# Mutating a nanobody against a bdelloid phosphatase

The target was phosphatidylglycerophosphatase and protein-tyrosine phosphatase 1 from Bdelloidea, possibly a single domain of it.

Target sequence: MPLIGPYLARLFFLPSYGYTHLLSYLGIRKSYDRIDETVYIGILPTIALQKYLIEHEKVNAVISMNEDYELTYVSDPNLWTKHEIQHLRLPTVDFSNPQVENLFHGIEFLRTVRQENKRAYIHCKAGRQRSANLVACYLIDTYGMTPEEAARHVRSIRPSTIFGTREMRRLHDFVEHLREEYYKKHQEQNEKIKSST

Starting nanobody: QVQLQESGGGLVQAGGSLRLSCAASGQTFRVSAMGWFRQAPGKEREFVALIRRLFGITYYADSVQGRFTISRDNAETTVYLQMNSLKPEDTAVYYCAASNPFTLDDPGKPDYWGQGTQVTVSS

The predicted pose of the binder on its target:
């Protein structure tokens, strides 16, 4: 890894995270929000926020959308392991959208979390773009929302989230992937109904 | 959190048609599928038809396949059951049902029920 690249990434990361934390401290933005009984969305958690999510919100699963170098600046990844919390890492370059394959992997994880009546905390740096995209996919998969409905629903709960043209295109790409899966399940379900007579 | 209101039941002669409606209200974003069950006197409640919100995928019981059509109004959370070529054995109380979130694996187990509407098919 080039010496200048990591230094520059660390330089821009800390001021931008500090700004996000300041806005949360002033009450202008929330550190996290609850989407439904299963899913929370928020910032890259400090150790204090990690403990709060574990103890008070009873979070027992985490999805991190950050690149690896981001995860140890303000958090303690061992705190998740110590409390037997399942931790899925879906690294996504900051200011980019998650690949559809990674969105699908995140959705498979969340299906299991929901089936087990567990709670998942989904985060990136500021809880506005990378994690919001996955949360919108979760709403599409779980509740059958359109991309537009899912984005509107997330924004109504966490107004700081970003759903521009690139984000919406990725949500539509996810829906097309999901369509193929749904039609396969439809065929299997019809065979099951016929065989249960 | 979700309330279901049925309408459209009644008396019809064999071979006739009826259209049932069910409107959902409340936290309707939670409704990932809606459908119909029916219960004839002395029998267990049985599945009739289901439509998933995502992609509008439909499922039918064998006994109604080809005669009944389920559809959804995209603008509102309302589903319809068009019942054609009705037979006396279709006589039952028809219940609208809705599910909190489904996975891709099955038509779901209903979490919400309507009050039921009587359909009577005379011979």
């Amino acid at each position: 890894m080039p010496l200048i690249g990591p230094y520059l990434a660390r330089l821009f990361f800390l001021p931008s995270y500090g700004y996000t934390h300041l806005l949360s401290y002033l009450g202008i933005r929330k550190s996290y929000d609850r989407i439904d009984e299963t899913v929370y969305i928020g910032i890259l958690p400090t150790i204090a926020l990690q403990k709060y999510l574990i103890e008070h919100e009873k979070v027992n699963a985490v999805i991190s959308m950050n690149e690896d170098y981001e995860l140890t600046y303000v958090s303690d990844p061992n705190l998740w392991t110590k409390h037997e919390i399942q931790h899925l890492r879906l690294p996504t370059v900051d200011f980019s959208n998650p690949q559809v394959e990674n969105l699908f992997h995140g959705i498979e994880f969340l299906r299991t979390v929901r089936q087990e009546n567990k709670r998942a905390y989904i985060h990136c740096k500021a809880g506005r773009q990378r994690s919001a995209n996955l949360v919108a996919c979760y709403l599409i998969d779980t509740y059958g929302m359109t991309p537009e409905e899912a984005a509107r629903h997330v924004r109504s709960i966490r107004p700081s989230t970003i759903f521009g043209t690139r984000e919406m295109r990725r949500l539509h790409d996810f829906v097309e992937h999901l369509r193929e899966e749904y039609y396969k399940k439809h065929q299997e379900q019809n065979e099951k109904i016929k065989s249960s007579t | 959190q979700v309330q279901l209101q049925e309408s459209g039941g009644g008396l019809v002669q064999a071979g006739g048609s009826l259209r049932l409606s069910c409107a959902a209200s409340g936290q309707t974003f939670r409704v990932s599928a809606m459908g119909w069950f029916r219960q004839a006197p002395g029998k267990e409640r049985e599945f009739v038809a289901l439509i998933r919100r995502l992609f509008g995928i439909t499922y039918y019981a064998d006994s109604v396949q080809g005669r009944f059509t389920i559809s959804r109004d995209n603008a509102e959370t309302t589903v319809y059951l068009q019942m054609n070529s009705l037979k006396p054995e279709d006589t039952a109380v028809y219940y609208c049902a809705a599910s909190n979130p489904f996975t891709l694996d099955d038509p779901g187990k209903p979490d919400y029920w309507g009050q039921g509407t009587q359909v009577t098919v005379s011979s």

The site was largely helical. The nanobody's first binding loop, CDR1, lay against target Tyr143, while CDR2 followed the target helix from Val175 to Ile193 and CDR3 reached target Arg114 and Lys185. Numbering runs sequentially along each chain, not by an antibody scheme. All structures and binding outcomes were computed, not measured.

## Round 1: leucine 54 to phenylalanine, leucine 104 to glutamate, aspartate 105 to isoleucine, proline 107 to valine

These mutations yielded a binder predicted to grip far less firmly than the starting design, which remained the current lead. Binder Leu54 had touched target Leu178 and Tyr182, and binder Asp105 had paired with target Lys185. The variant could not be placed reliably, so the cause stayed unknown.

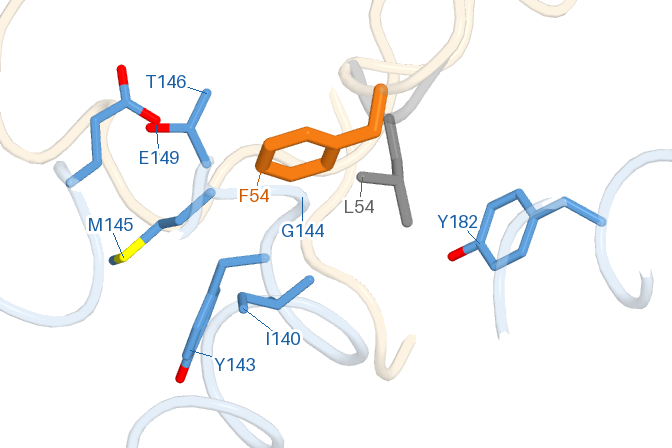
Leucine 54 (gray) to phenylalanine (orange), overlaid on the earlier pose, with target residues including Gly144 and Tyr182 in blue. These views use one predicted model apiece and draw its polar contacts as dashes; the description keeps to bonds found in a majority of the models.

## Round 2: arginine 52 to glutamine

Predicted binding showed a gain, and this variant became the current lead. Both side chains rested against target Tyr182, but the backbone of binder Leu104 gained a hydrogen bond to target Gln189. A shorter, neutral residue may have let the loops settle better.

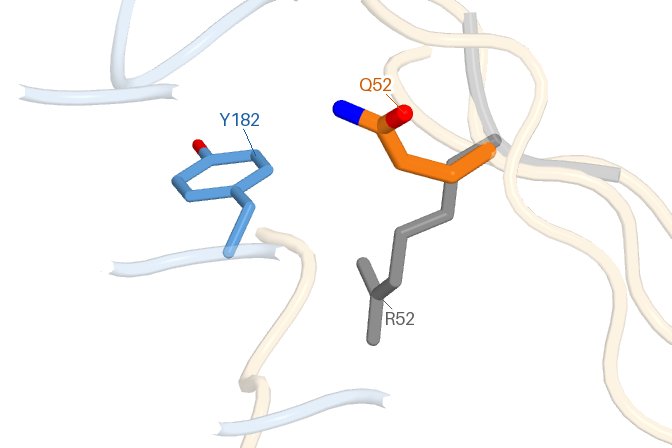
Arginine 52 to glutamine, beside target Tyr182.

## Round 3: isoleucine 57 to valine

With this mutation, affinity was expected to decrease, and it was discarded. Isoleucine had spanned target Tyr182, Tyr183 and His186, whereas valine, one carbon smaller, reached only His186. In this background, it apparently covered too little aromatic surface.

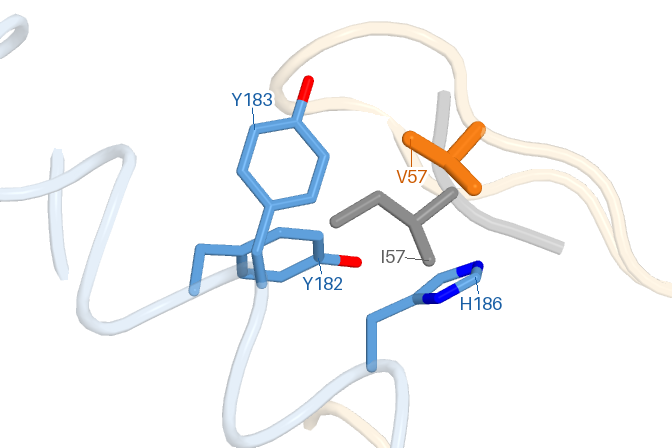
Isoleucine 57 to valine, with target Tyr182, Tyr183 and His186.

## Round 4: phenylalanine 29 to alanine, serine 32 to valine, leucine 54 to arginine, asparagine 100 to lysine

This set greatly underperformed the current lead in prediction and was dropped. It removed a ring lying against target Tyr143, Met145 and His153, and put lysine where asparagine had hydrogen-bonded to target Arg114. Lost packing and charge repulsion were plausible causes, but no dependable structure emerged.

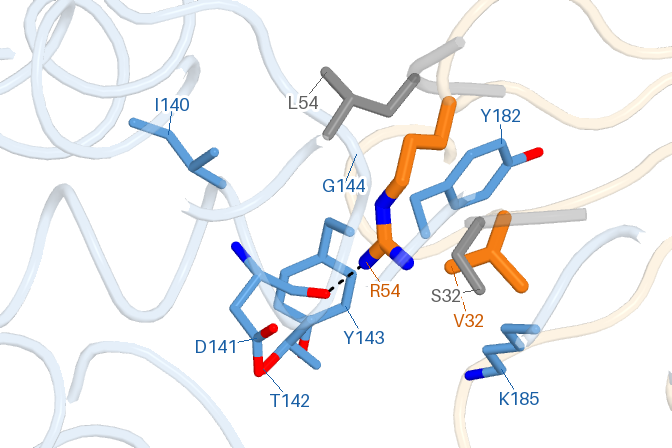
Leucine 54 to arginine and serine 32 to valine, near target Ile140, Tyr143 and Gly144.

## Round 5: isoleucine 57 to tyrosine, asparagine 100 to threonine

For this pair, modelled binding got better, and both were carried forward. Binder Tyr57 kept isoleucine's partners, while Thr100 exchanged the hydrogen bond to target Arg114 for packing against target Tyr143. Binder Tyr59 also gained a hydrogen bond to target His186. Neither mutation could be credited alone.

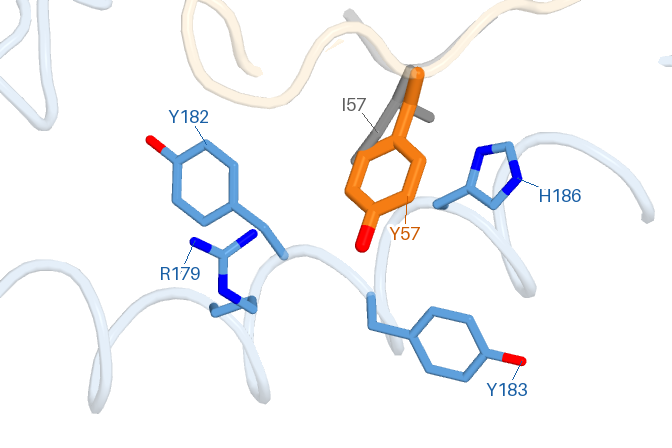
Isoleucine 57 to tyrosine, with target Tyr182, Tyr183 and His186.

## Round 6: valine 31 to proline, tyrosine 57 to valine, serine 99 to leucine, proline 101 to lysine

Together these yielded a binder predicted to grip more firmly, which became the current lead. Binder Pro101 had touched target Thr142; lysine also lay along target Arg114 and Tyr143 and formed a salt bridge with target Glu37, which binder Arg30 released. Its long, charge-tipped chain plausibly helped, though it was not tested alone. Binder Val57 this time reached target Tyr182 and Tyr183, while binder Pro31 and Leu99 made no lasting contact.

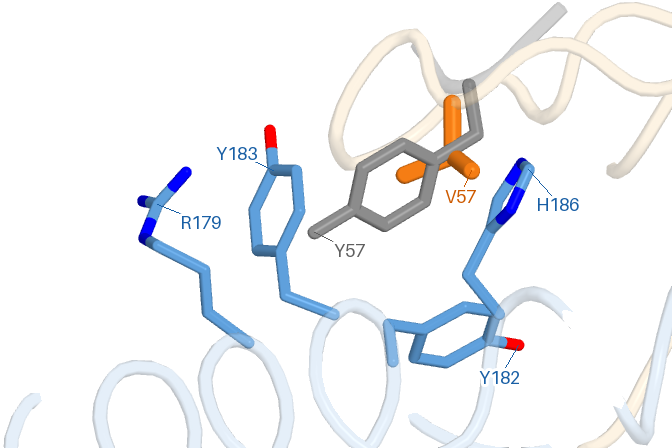
Tyrosine 57 to valine, with target Tyr182, Tyr183 and His186.

## Round 7: tyrosine 59 to phenylalanine, phenylalanine 102 to leucine, threonine 103 to aspartate, glycine 108 to asparagine

Predicted binding showed a large loss, so the lead stood. Binder Leu102 kept a backbone hydrogen bond to target Thr142 but lost the ring's contacts with target Tyr182, Gln189 and Ile193. Binder Asp103 lost threonine's hydrogen bond to target Arg114, and binder Phe59 retained only target Gln189. Any of these could have contributed.

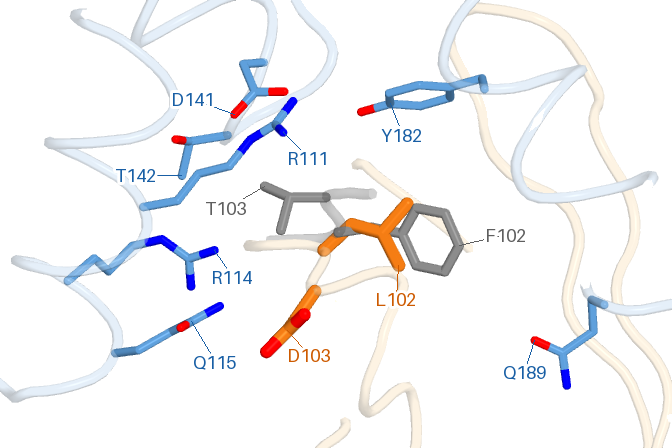
Threonine 103 to aspartate and phenylalanine 102 to leucine, near target Arg114, Thr142 and Tyr182.

## Round 8: valine 57 to isoleucine, aspartate 105 to asparagine

With these mutations, affinity was expected to stay about level, and neither was adopted. Isoleucine touched the same tyrosines as valine. Asparagine gave up salt bridges to target Lys185 and Lys192 but removed a like charge near target Glu188, effects that may have offset each other.

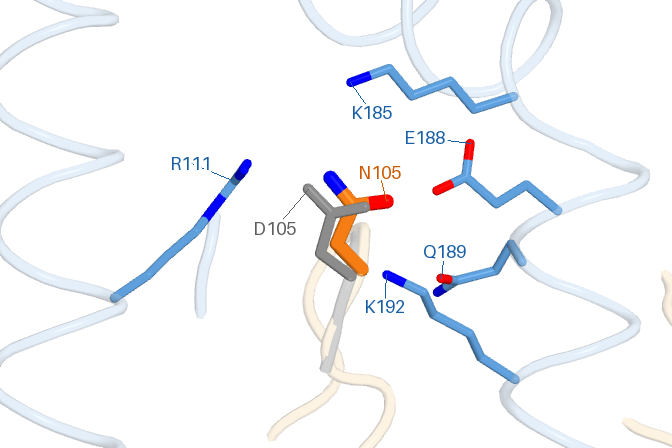
Aspartate 105 to asparagine, with target Lys185, Glu188 and Lys192.

## Round 9: tyrosine 59 to alanine, aspartate 106 to glutamate

This pair fell far below the current lead in prediction and was set aside. Binder Tyr59 had covered target His186, Gln189, Asn190 and Ile193, all of which alanine left untouched. Binder Glu106, though still acidic, lost aspartate's salt bridge to target Arg114, suggesting that geometry mattered alongside charge.

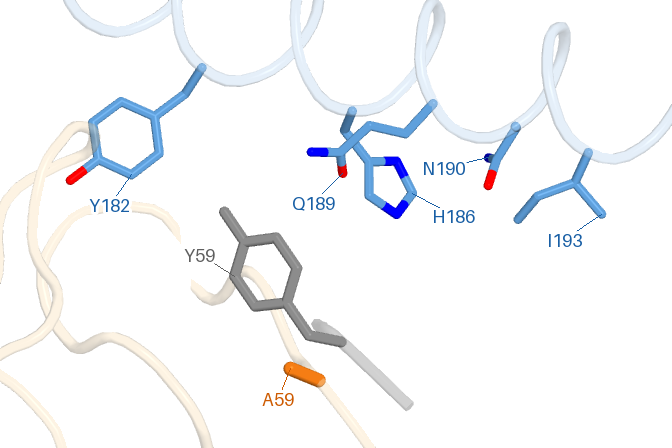
Tyrosine 59 to alanine, with target His186, Gln189, Asn190 and Ile193.

## Round 10: glutamine 52 to arginine, aspartate 106 to asparagine

Here modelled binding got much worse, and the lead was retained. Arginine added hydrogen bonds to target Tyr182 and the Asp141 backbone, but neutral asparagine lost the salt bridge to target Arg114. Since round 2 had favored glutamine, both mutations may have cost something.

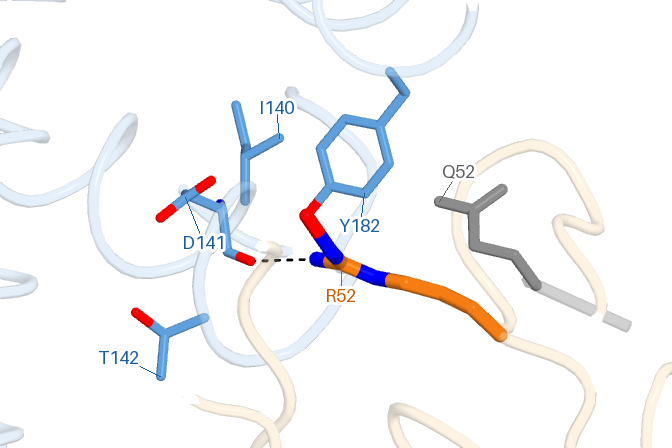
Glutamine 52 to arginine, near target Asp141 and Tyr182.

## Round 11: serine 32 to arginine, phenylalanine 55 to isoleucine, tyrosine 59 to aspartate, leucine 104 to isoleucine

The resulting binder was predicted to grip far less firmly and was rejected. Binder Ile55 lost phenylalanine's contacts with target Val175 and Leu178. Binder Asp59 paired with target Lys194 but approached target Glu191 and abandoned most of tyrosine's packing. New hydrogen bonds from binder Arg32 and the Ile104 backbone apparently did not compensate.

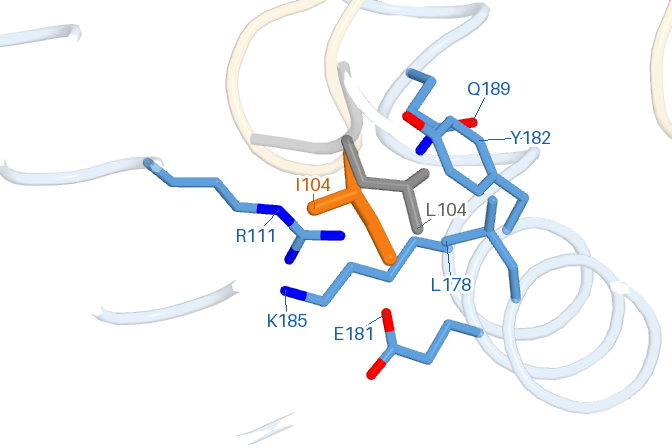
Leucine 104 to isoleucine, with target Arg111, Glu181, Tyr182 and Lys185.

## Round 12: phenylalanine 55 to proline, leucine 104 to glutamate

Predicted binding showed a steep loss, leaving the lead unchanged. Proline removed the ring covering target Val175, Leu178, Arg179 and Tyr182, and glutamate replaced a leucine next to acidic target Glu181. Either might have hurt, but the variant's position was too uncertain to tell.

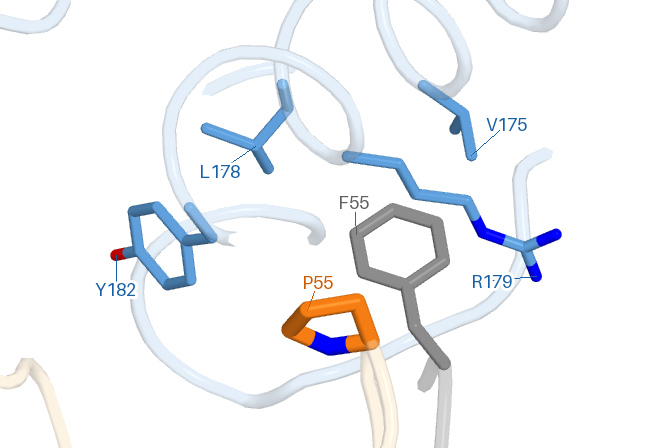
Phenylalanine 55 to proline, with target Val175, Leu178, Arg179 and Tyr182.

## Round 13: phenylalanine 55 to methionine, phenylalanine 102 to arginine

With this pair, affinity was expected to fall sharply, and neither was kept. Binder Met55 missed target Val175 and Leu178. Binder Arg102 formed a salt bridge with target Asp141 but sat near positively charged target Arg111. The nanobody shifted, and its Phe47 left target Ile193 and Lys194. The new polar bonds seemed a poor exchange for aromatic packing.

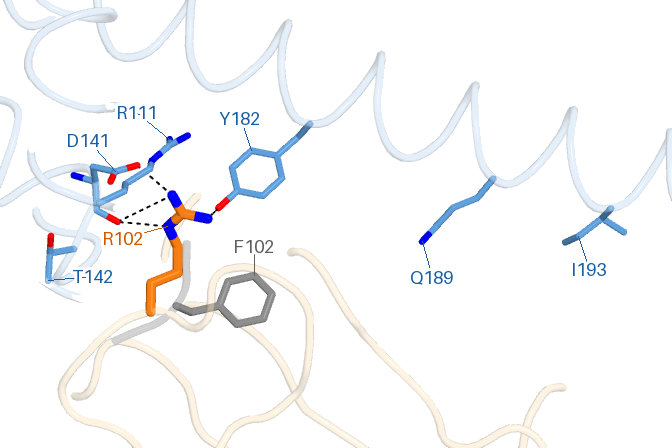
Phenylalanine 102 to arginine, near target Arg111, Asp141 and Tyr182.

## Round 14: serine 32 to glycine, leucine 54 to isoleucine, leucine 104 to glutamate, aspartate 105 to glutamate

This set trailed the current lead widely in prediction and was dropped. Both glutamates formed salt bridges with target Lys185, but binder Glu105 also neared target Glu181. Binder Gly32 only grazed target Tyr143, and binder Phe102 lost target Tyr182. Lost packing may again have outweighed charge pairing.

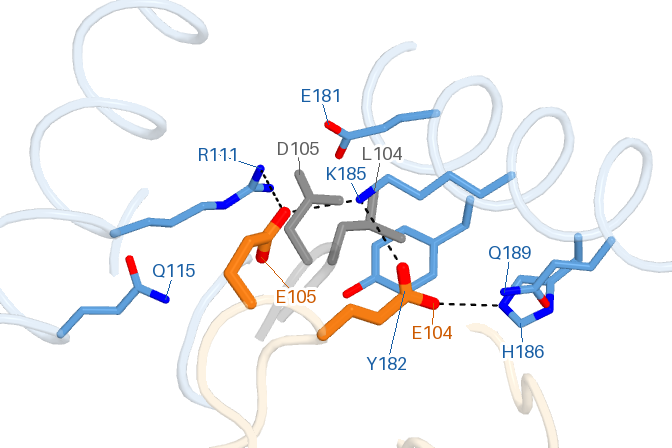
Aspartate 105 and leucine 104 to glutamate, with target Arg111, Glu181 and Lys185.

## Round 15: lysine 101 to proline, threonine 103 to aspartate

For these mutations, modelled binding got far worse, and the lead stood. Proline lost the salt bridge to target Glu37. Aspartate lost threonine's hydrogen bond to target Arg114 and its packing against target Asp141 and Thr142. As in round 7, Asp141 may have repelled the incoming acid.

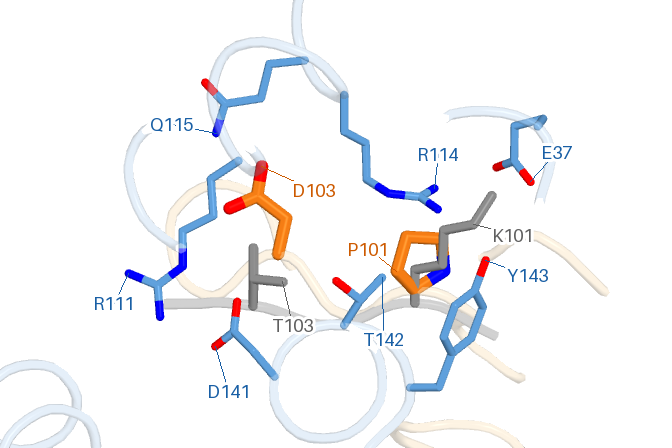
Threonine 103 to aspartate and lysine 101 to proline, near target Glu37, Arg114 and Asp141.

## The resulting design

The best design came from round 6 and was predicted to bind far better than the start, with a confidently modelled interface. It carried valine 31 to proline, arginine 52 to glutamine, isoleucine 57 to valine, serine 99 to leucine, asparagine 100 to threonine and proline 101 to lysine.

Final sequence: QVQLQESGGGLVQAGGSLRLSCAASGQTFRPSAMGWFRQAPGKEREFVALIQRLFGVTYYADSVQGRFTISRDNAETTVYLQMNSLKPEDTAVYYCAALTKFTLDDPGKPDYWGQGTQVTVSS

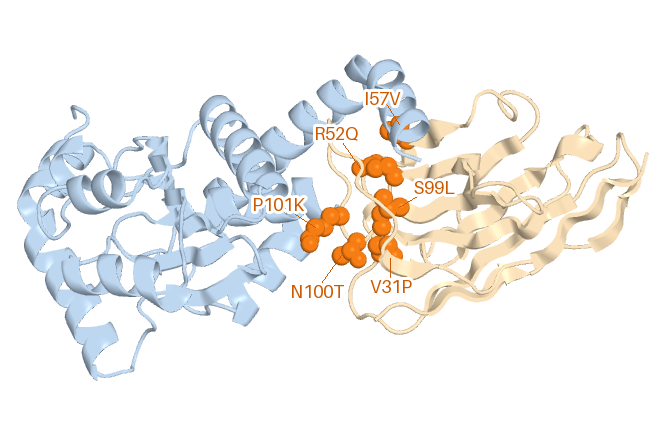
The final complex, with the target pale blue, the binder pale orange and mutated side chains as orange spheres.

## What this target wants from a binder

The predictions favored aromatic side chains along the target helix: binder Phe55 against target Val175 and Leu178, binder Tyr59 against target His186 and Ile193, and binder Phe102 against target Tyr182. They preferred glutamine to arginine at binder position 52, the only gain traced to a single mutation. Position 57 accepted several hydrophobic side chains, depending on background.

In CDR3, they favored a long positive side chain at 101 facing target Glu37, a small neutral threonine at 103 beside target Asp141, and aspartate at 106 facing target Arg114. The charge at binder position 105 appeared dispensable.

The changes to avoid were replacing those aromatic residues, even in exchange for new salt bridges, and putting acids at binder positions 103 or 104. These warnings were inferred from combined mutations, so each residue's share of the predicted loss remained uncertain.